# Mutants of a minibinder against a Trichocoleus protein

The target was the glycosyl hydrolase family 31 C-terminal domain-containing protein from Trichocoleus.

Target sequence: MDDVLLVCPIGQQGANSCTVKLPQGEWYEFEQDRLHTGDRSIQLTALLEELPLSVKVGSIIPTQENHQLILHLYPSASGYCEGRIYSDAGDGYREWRSNHFCLKPQPNHLELTWQQEGDYAFPYKGIRLQVHGLTLGQVYMDGQPLSFNNNCIEIKRAELEPALS

Starting binder sequence: GEEESPSRRRIRIMLPGDKPGDPDAYLRWKNLWMAYLREVEGLSPSEAEIEAEAVLASYEPFAAAAQ

Computed backbone of the complex, before any changes:
């Protein structure tokens, strides 16, 4: 019951919707990006290619597109969220990688940090950070400004290179 | 191991409208810190307020607003 993702199966129920009972906490509709207070039922709708998911606030959810890692950040009112991403070759290699991302407040900004372990090389050509529930001001990495659009910060592999070499 | 993770990349995300010395900015960040300390560190409301004020008072742009 403490999972960060709730899947609502859509079958013969209303063609393209289902009812999900949200536990205590705050939850986003993944596809529609709408925030709900828990302890109530909501109706999720999904198009054919969409997943009817709810995401618990305080989570970082990874997705992938064209070898780009997309981190969906769902900060709580404290600005906190975290998540782990595992990678390996998928073919029985012993090498693996775990990346732990954590967003938390500093005195006058939010700071995203990450810690890596394991020997598997970072398998993505970059990271895209999609921030939910906040309007972004300026964004910096190691003192250097990063551009963003629609609350999405794009970091190319070259900008990560000291961490990836 | 910790030795094998030499880079601690840090991405700093500013919020719009924050200005040095602005009381609304101070209150916003104090409230964020109190929420963090209660949510993550498990402090009581009074402990969280004391610690949040200490954290913000140590940061030069907020020192005048806090005192």
């Amino acid at each position: 019951m403490d999972d960060v993702l709730l899947v609502c199966p859509i079958g013969q129920q209303g063609a393209n919707s289902c009812t999900v009972k949200l536990p205590q906490g705050e939850w986003y509709e993944f596809e529609q990006d709408r925030l709900h207070t828990g302890d109530r039922s909501i109706q999720l709708t999904a198009l054919l290619e969409e997943l009817p998911l709810s995401v618990k606030v305080g989570s970082i959810i990874p997705t992938q597109e064209n070898h780009q890692l997309i981190l969906h950040l769902y900060p709580s009112a404290s600005g906190y969220c975290e998540g782990r991403i595992y990678s390996d070759a998928g073919d029985g290699y012993r090498e693996w990688r775990s990346n732990h991302f954590c967003l938390k407040p500093q005195p006058n900004h939010l700071e995203l940090t990450w810690q890596q372990e394991g020997d598997y090389a970072f398998p993505y050509k970059g990271i895209r950070l999609q921030v939910h529930g906040l309007t972004l001001g300026q964004v910096y990495m190691d003192g250097q400004p990063l551009s963003f659009n629609n609350n999405c910060i794009e970091i190319k592999r070259a900008e990560l290179e000291p961490a990836l070499s | 191991g910790e030795e094998e993770s030499p880079s601690r990349r840090r991405i700093r995300i500013m919020l719009p409208g924050d200005k040095p010395g602005d009381p609304d900015a101070y209150l916003r960040w104090k409230n964020l810190w109190m929420a963090y300390l209660r949510e993550v560190e498990g402090l009581s409301p009074s402990e969280a307020e004391i610690e949040a004020e200490a954290v913000l008072a140590s940061y030069e742009p907020f020192a005048a607003a806090a005192q």

All structures and outcomes described here were predicted by computation, and none was checked by experiment.

1. S5N with R10E left the modelled interaction essentially unchanged. Binder loop position 5 made no lasting contact with either side chain. On the binder's strand, Arg10 had formed a salt bridge with target Glu111. Glu10 put a like charge there but gained a backbone hydrogen bond to target Asp142, which may have offset the repulsion. The starting design remained the parent sequence.

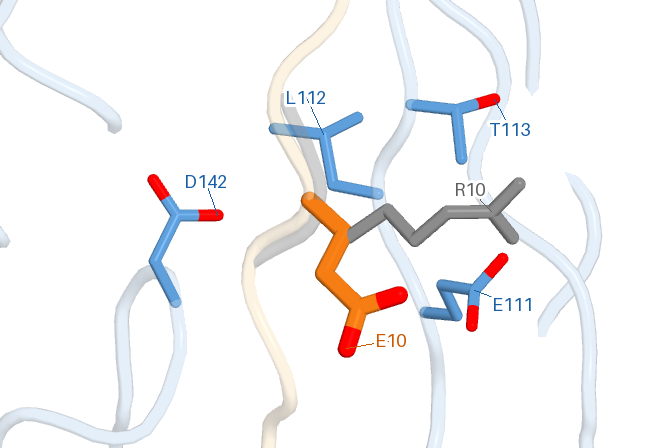
R10E beside target Glu111, Thr113 and Asp142, with the old side chain gray, the new one orange and target residues blue. Throughout, dashed lines are the polar contacts of just the one model drawn; the text counts only contacts that most of the models share.

2. With L32Y and Y36D, the modelled interaction became far weaker. In the binder's first helix, Leu32 had rested against target Ser78, and Tyr36 against target Tyr80, Lys104 and Pro105. The mutant could not be placed reliably. Trading a broad ring for a short carboxylate plausibly cost packing, although the bulkier Tyr32 could also have interfered.

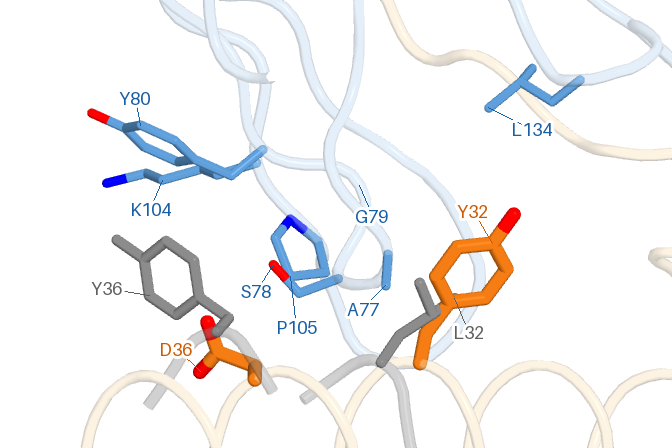
L32Y and Y36D near target Ser78, Tyr80, Lys104 and Pro105.

3. I11V, M14R, L32M and L56M together strengthened the modelled interaction. On the binder's strand, Val11 kept the backbone bond to target Leu112 and the contact with Met141, exchanging packing against Leu112 and Ile155 for Leu129. Binder Arg14 retained backbone bonds to target Gly137 and Gln138 without the methionine's packing. In the binder's helices, Met32 reached target Leu110 as well as Ser78, and Met56 settled onto target Pro107, which leucine had only grazed. The flexible methionines may have outweighed polar contacts lost at binder Arg9 and Trp33, but no replacement was isolated. This mutant became the parent sequence.

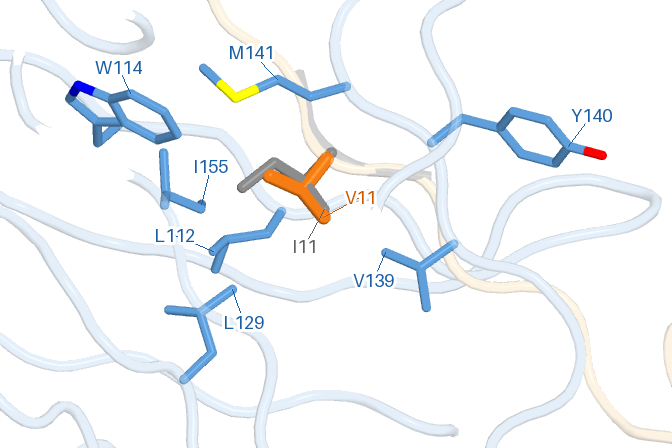
I11V among target Leu112, Leu129, Met141 and Ile155.

4. D22T and W33I gave a stronger modelled interaction. Binder loop position 22 had no persistent partner before or after. In the first helix, binder Trp33 had packed only against target Pro105, whereas Ile33 lay along Pro105, Gln106 and Pro107, suggesting that a smaller, branched side chain fitted this proline-rich stretch. Binder Arg9 also recovered its salt bridge to target Asp142 and its hydrogen bond to the Glu159 backbone. Both replacements were carried into the parent sequence.

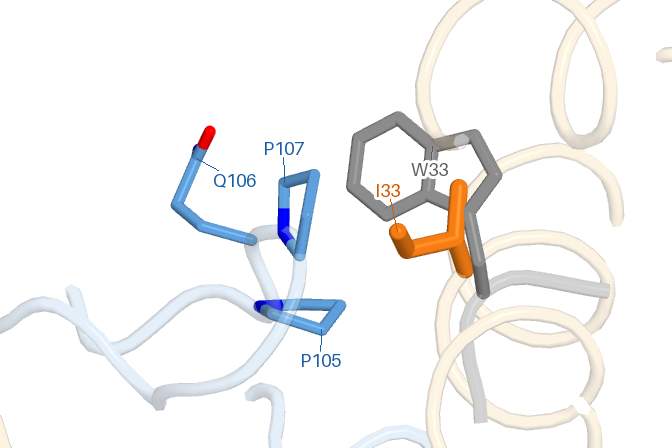
W33I against target Pro105, Gln106 and Pro107.

5. Combining I13L, L15P, W29L and V55R weakened the modelled interaction greatly, leaving no dependable bound arrangement. Binder Ile13 had contacted target Val139 and Ile153, while binder Trp29 had covered the target from Pro107 to Leu110. Losing that large ring, or constraining the loop after the strand with proline, could have been responsible, but the effects could not be separated.

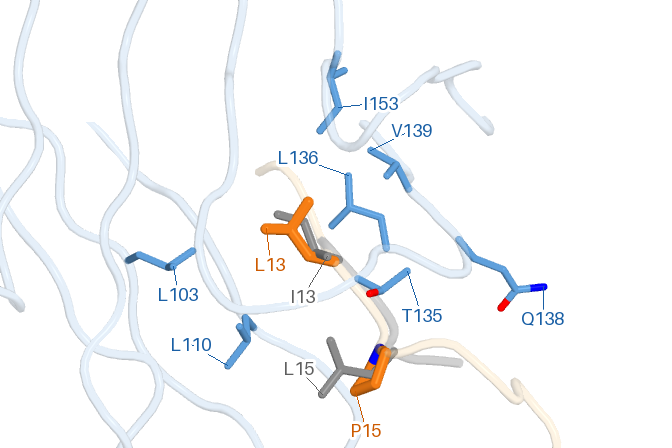
I13L and L15P near target Leu110, Thr135, Val139 and Ile153.

6. For V11I, I13L, R14F and I33Q, the modelled interaction stayed level with that of the parent sequence, which was retained. Binder Ile11 reached more hydrophobic neighbours, Leu13 traded target Ile153 for Leu136, and binder Phe14 spread over target Asn108, His109, Gln138 and Tyr140. Binder Gln33 hydrogen-bonded to the backbone of target Pro105 but gave up Gln106 and Pro107. Gains and losses may have cancelled.

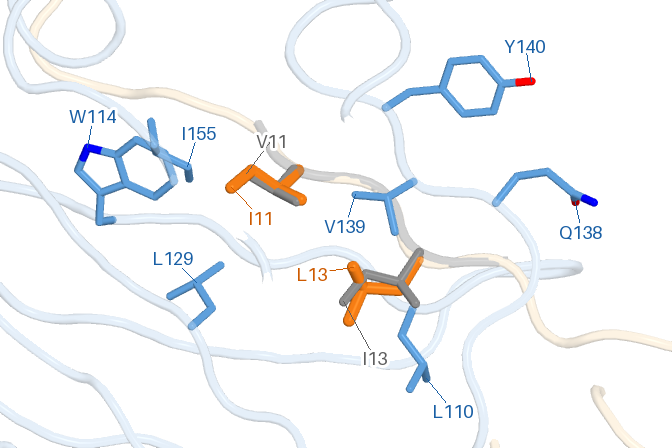
V11I and I13L among target Leu110, Trp114, Val139 and Ile155.

7. E49D and V55R made no appreciable difference to the modelled interaction and were not kept. Both lay in the binder's second helix, where position 49 did not engage the target. Binder Arg55 only brushed target Pro107, against which valine had packed. That contact seemed dispensable, so V55R alone probably did not explain mutant 5.

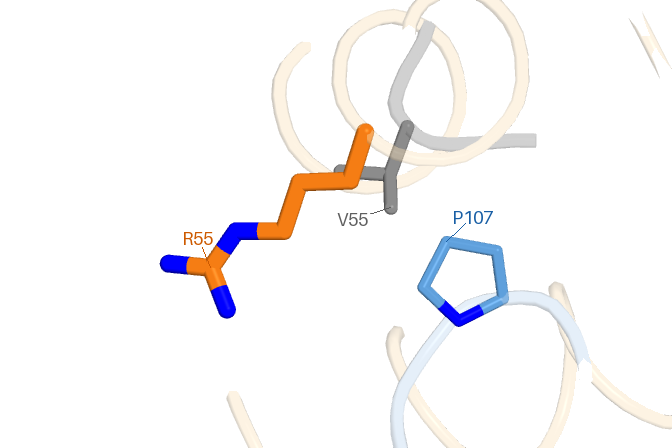
V55R beside target Pro107.

8. After R9N and R10Y, the modelled interaction was about as strong as before, and the parent sequence stood. The binder lost salt bridges from these positions to target Asp142 and Glu111. However, its Asn9 made a backbone bond with target Trp114, and its Tyr10 still lay against target Glu111 and Thr113. Neither charge pair appeared essential.

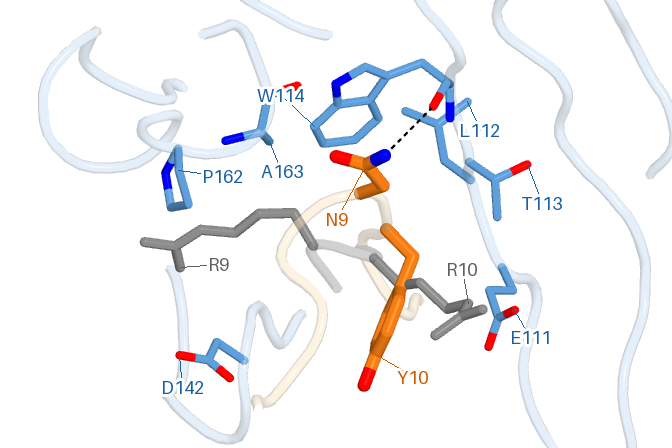
R9N and R10Y near target Glu111, Thr113, Trp114 and Asp142.

9. The pair I13L and W29L produced a weaker modelled interaction. Binder Leu13 made the same contacts as in mutant 6. In the first helix, binder Leu29 still touched target Pro107 and Asn108 but no longer reached His109 or Leu110. Because I13L had been tolerated, albeit with different companions, loss of the broad indole surface was the likelier cause.

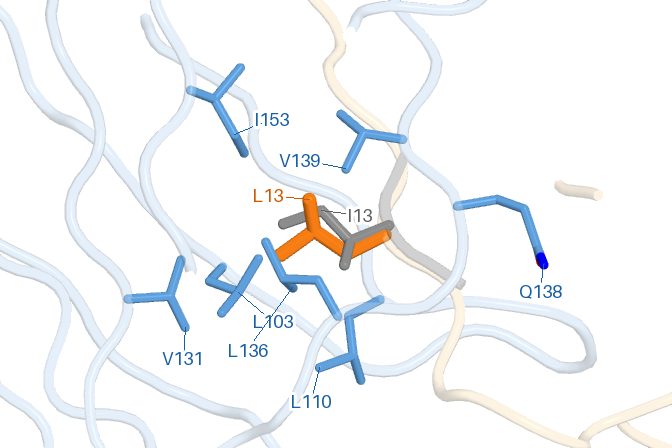
I13L among target Leu110, Leu136, Val139 and Ile153.

10. With S7T, R14K, D18N and Y36E, the modelled interaction grew much weaker, and no trustworthy placement emerged. Binder loop residues 7 and 18 had contributed little contact, and Lys14 preserved the positive charge. Suspicion therefore fell on binder position 36, where, as in mutant 2, an acid replaced the ring lying against target Tyr80, Lys104 and Pro105.

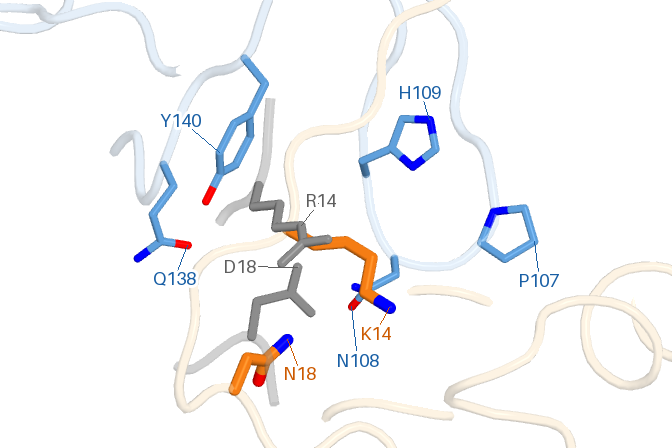
R14K and D18N, overlaid on the parent's pose, near target Asn108, His109, Gln138 and Tyr140.

11. R9Q, V11D, M32D and E39Q left the modelled interaction far weaker and the binding geometry uncertain. Binder Val11 had packed against target Met141, and binder Met32 against target Ser78. Placing a carboxylate among the hydrophobic neighbours of position 11 was probably costly, though the second new acid or altered polar contacts at binder positions 9 and 39 may have contributed.

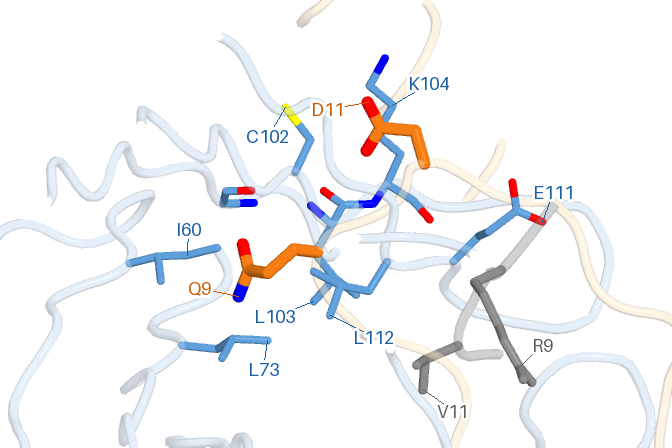
R9Q and V11D, overlaid on the parent's pose, with target Leu103, Lys104, Glu111 and Leu112.

12. R14T with E39T scarcely altered the modelled interaction, and neither was adopted. Binder Thr14 kept the backbone pairing with target Gly137 and Gln138 and added a hydrogen bond to the latter's backbone. In the first helix, binder Thr39 lost the glutamate's hydrogen bonds to target Ser76 and Ser78, which suggested that they were minor or readily compensated.

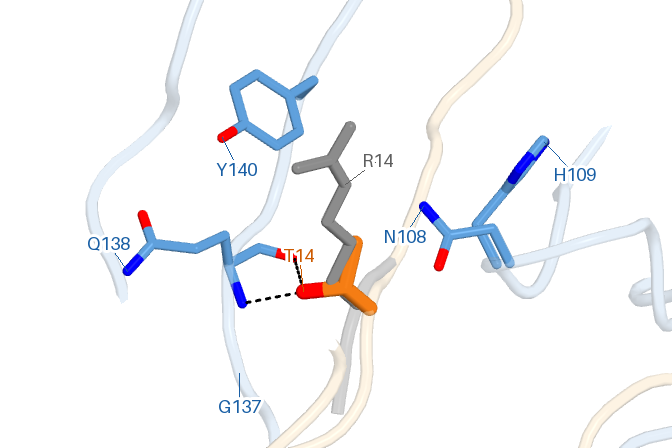
R14T beside target Gly137, Gln138 and Tyr140.

13. With R14D and V40A, the modelled interaction held steady, leaving the parent sequence in place. Despite the charge reversal, binder Asp14 kept the same backbone bonds and packing against target Gln138, implying that the main chain mattered most there. Binder Ala40, in the first helix, still reached target Tyr80.

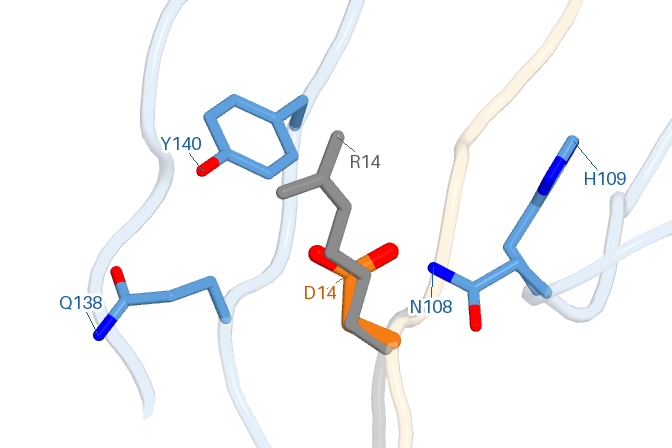
R14D near target His109, Gln138 and Tyr140.

14. R12E, I13R, R14E and Y36F made the modelled interaction much weaker. The strand's backbone bonds survived, and binder Phe36 kept the tyrosine's partners. However, binder Glu12 turned a salt bridge with target Glu111 into a meeting of like charges, while binder Arg13 put a charged group among target Val131, Leu136, Val139 and Ile153. Burying that charge seemed the likeliest penalty, perhaps compounded by the repulsion.

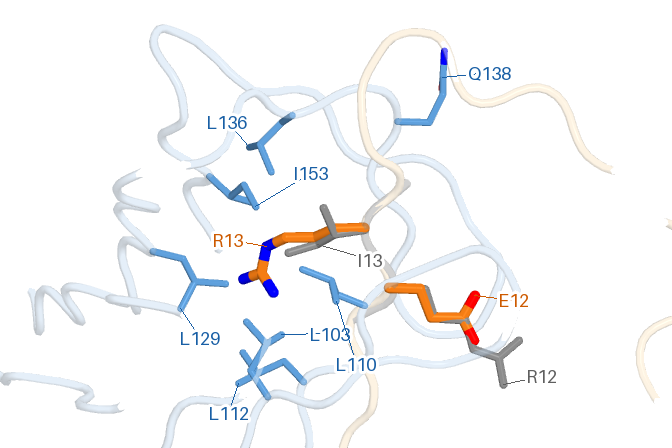
I13R and R12E with target Leu110, Leu112, Leu136 and Ile153.

15. R14Y and F62W yielded a modelled interaction of similar strength and were not carried forward. Binder Tyr14 covered the same surface as Phe14 had. In the third helix, binder Trp62 hydrogen-bonded to the backbone of target Pro107, which phenylalanine had only skimmed. Binder Pro20 lost target Asn108, but the contacts did not clearly explain the absence of a gain.

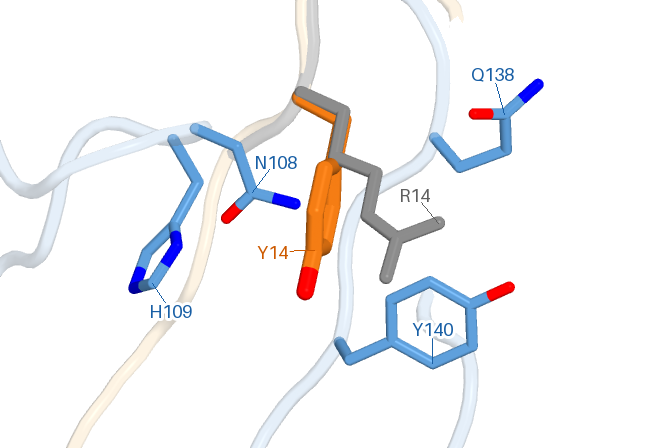
R14Y against target Asn108, His109, Gln138 and Tyr140.

16. R9H, R12H, I13V and D18A left the modelled interaction much as it was, so the parent sequence was kept. Binder His9 and His12 replaced salt bridges with hydrogen bonds to the same target acids, Asp142 and Glu111. Binder Val13 kept target Val139 but lost Ile153, and binder Ala18 gave up only a glancing contact. Histidine seemed an adequate polar partner, and valine sufficiently hydrophobic.

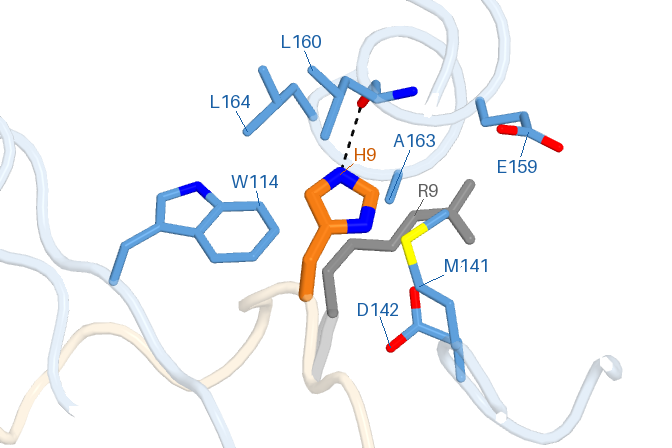
R9H among target Trp114, Asp142, Leu160 and Ala163.

17. With V11H and I13T, the modelled interaction weakened sharply. Both strand positions kept their backbone bonds. Binder His11 touched target Leu112, Leu129, Met141 and Ile155, while binder Thr13 exchanged target Val139 and Ile153 for Leu136. Contacts remained plentiful, so the probable cost was removing polar groups from water and placing them in a nonpolar groove.

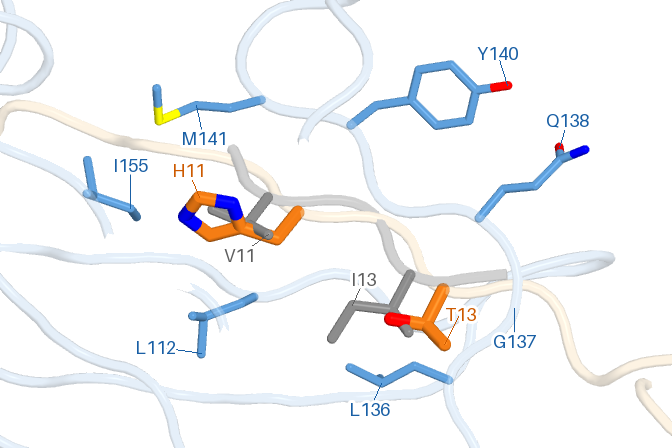
V11H and I13T near target Leu112, Leu136, Met141 and Ile155.

The best design was mutant 4, which carried I11V, M14R, D22T, L32M, W33I and L56M. Its modelled interaction was far stronger than that of the starting binder, and its interface was predicted with confidence.

Final sequence: GEEESPSRRRVRIRLPGDKPGTPDAYLRWKNMIMAYLREVEGLSPSEAEIEAEAVMASYEPFAAAAQ

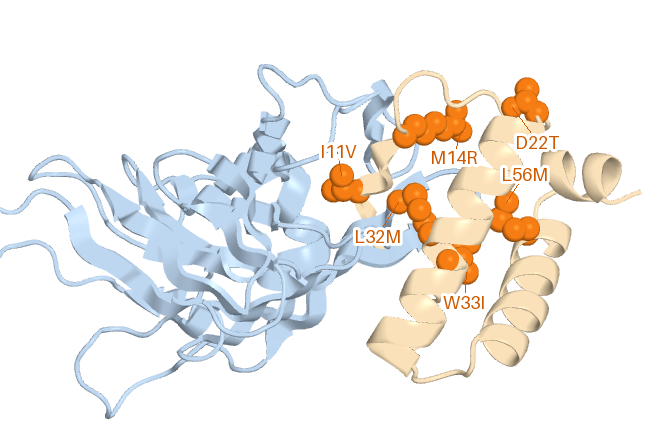
The final complex, with the target pale blue, the binder pale orange and side chains that differ from the start as orange spheres.

The predictions favored a binder strand paired through its backbone with target Leu110 and Leu112 on one side and Gly137, Gln138, Tyr140 and Asp142 on the other. Binder positions 11 and 13 suited aliphatic side chains, and every mutant with a polar or charged residue at either fared much worse. Binder positions 9, 10 and especially 14 were more permissive, while position 12 accepted arginine or histidine beside target Glu111.

In the binder's helices, the predictions favored Trp29 across target residues 107 to 110 and Tyr36 against target Tyr80, Lys104 and Pro105. Binder Met32, Ile33 and Met56 accompanied the gains, although none was tested alone. The changes to avoid, likewise inferred from combined replacements, were a smaller side chain at binder position 29, an acid at 36, and polar or charged groups at 11 and 13.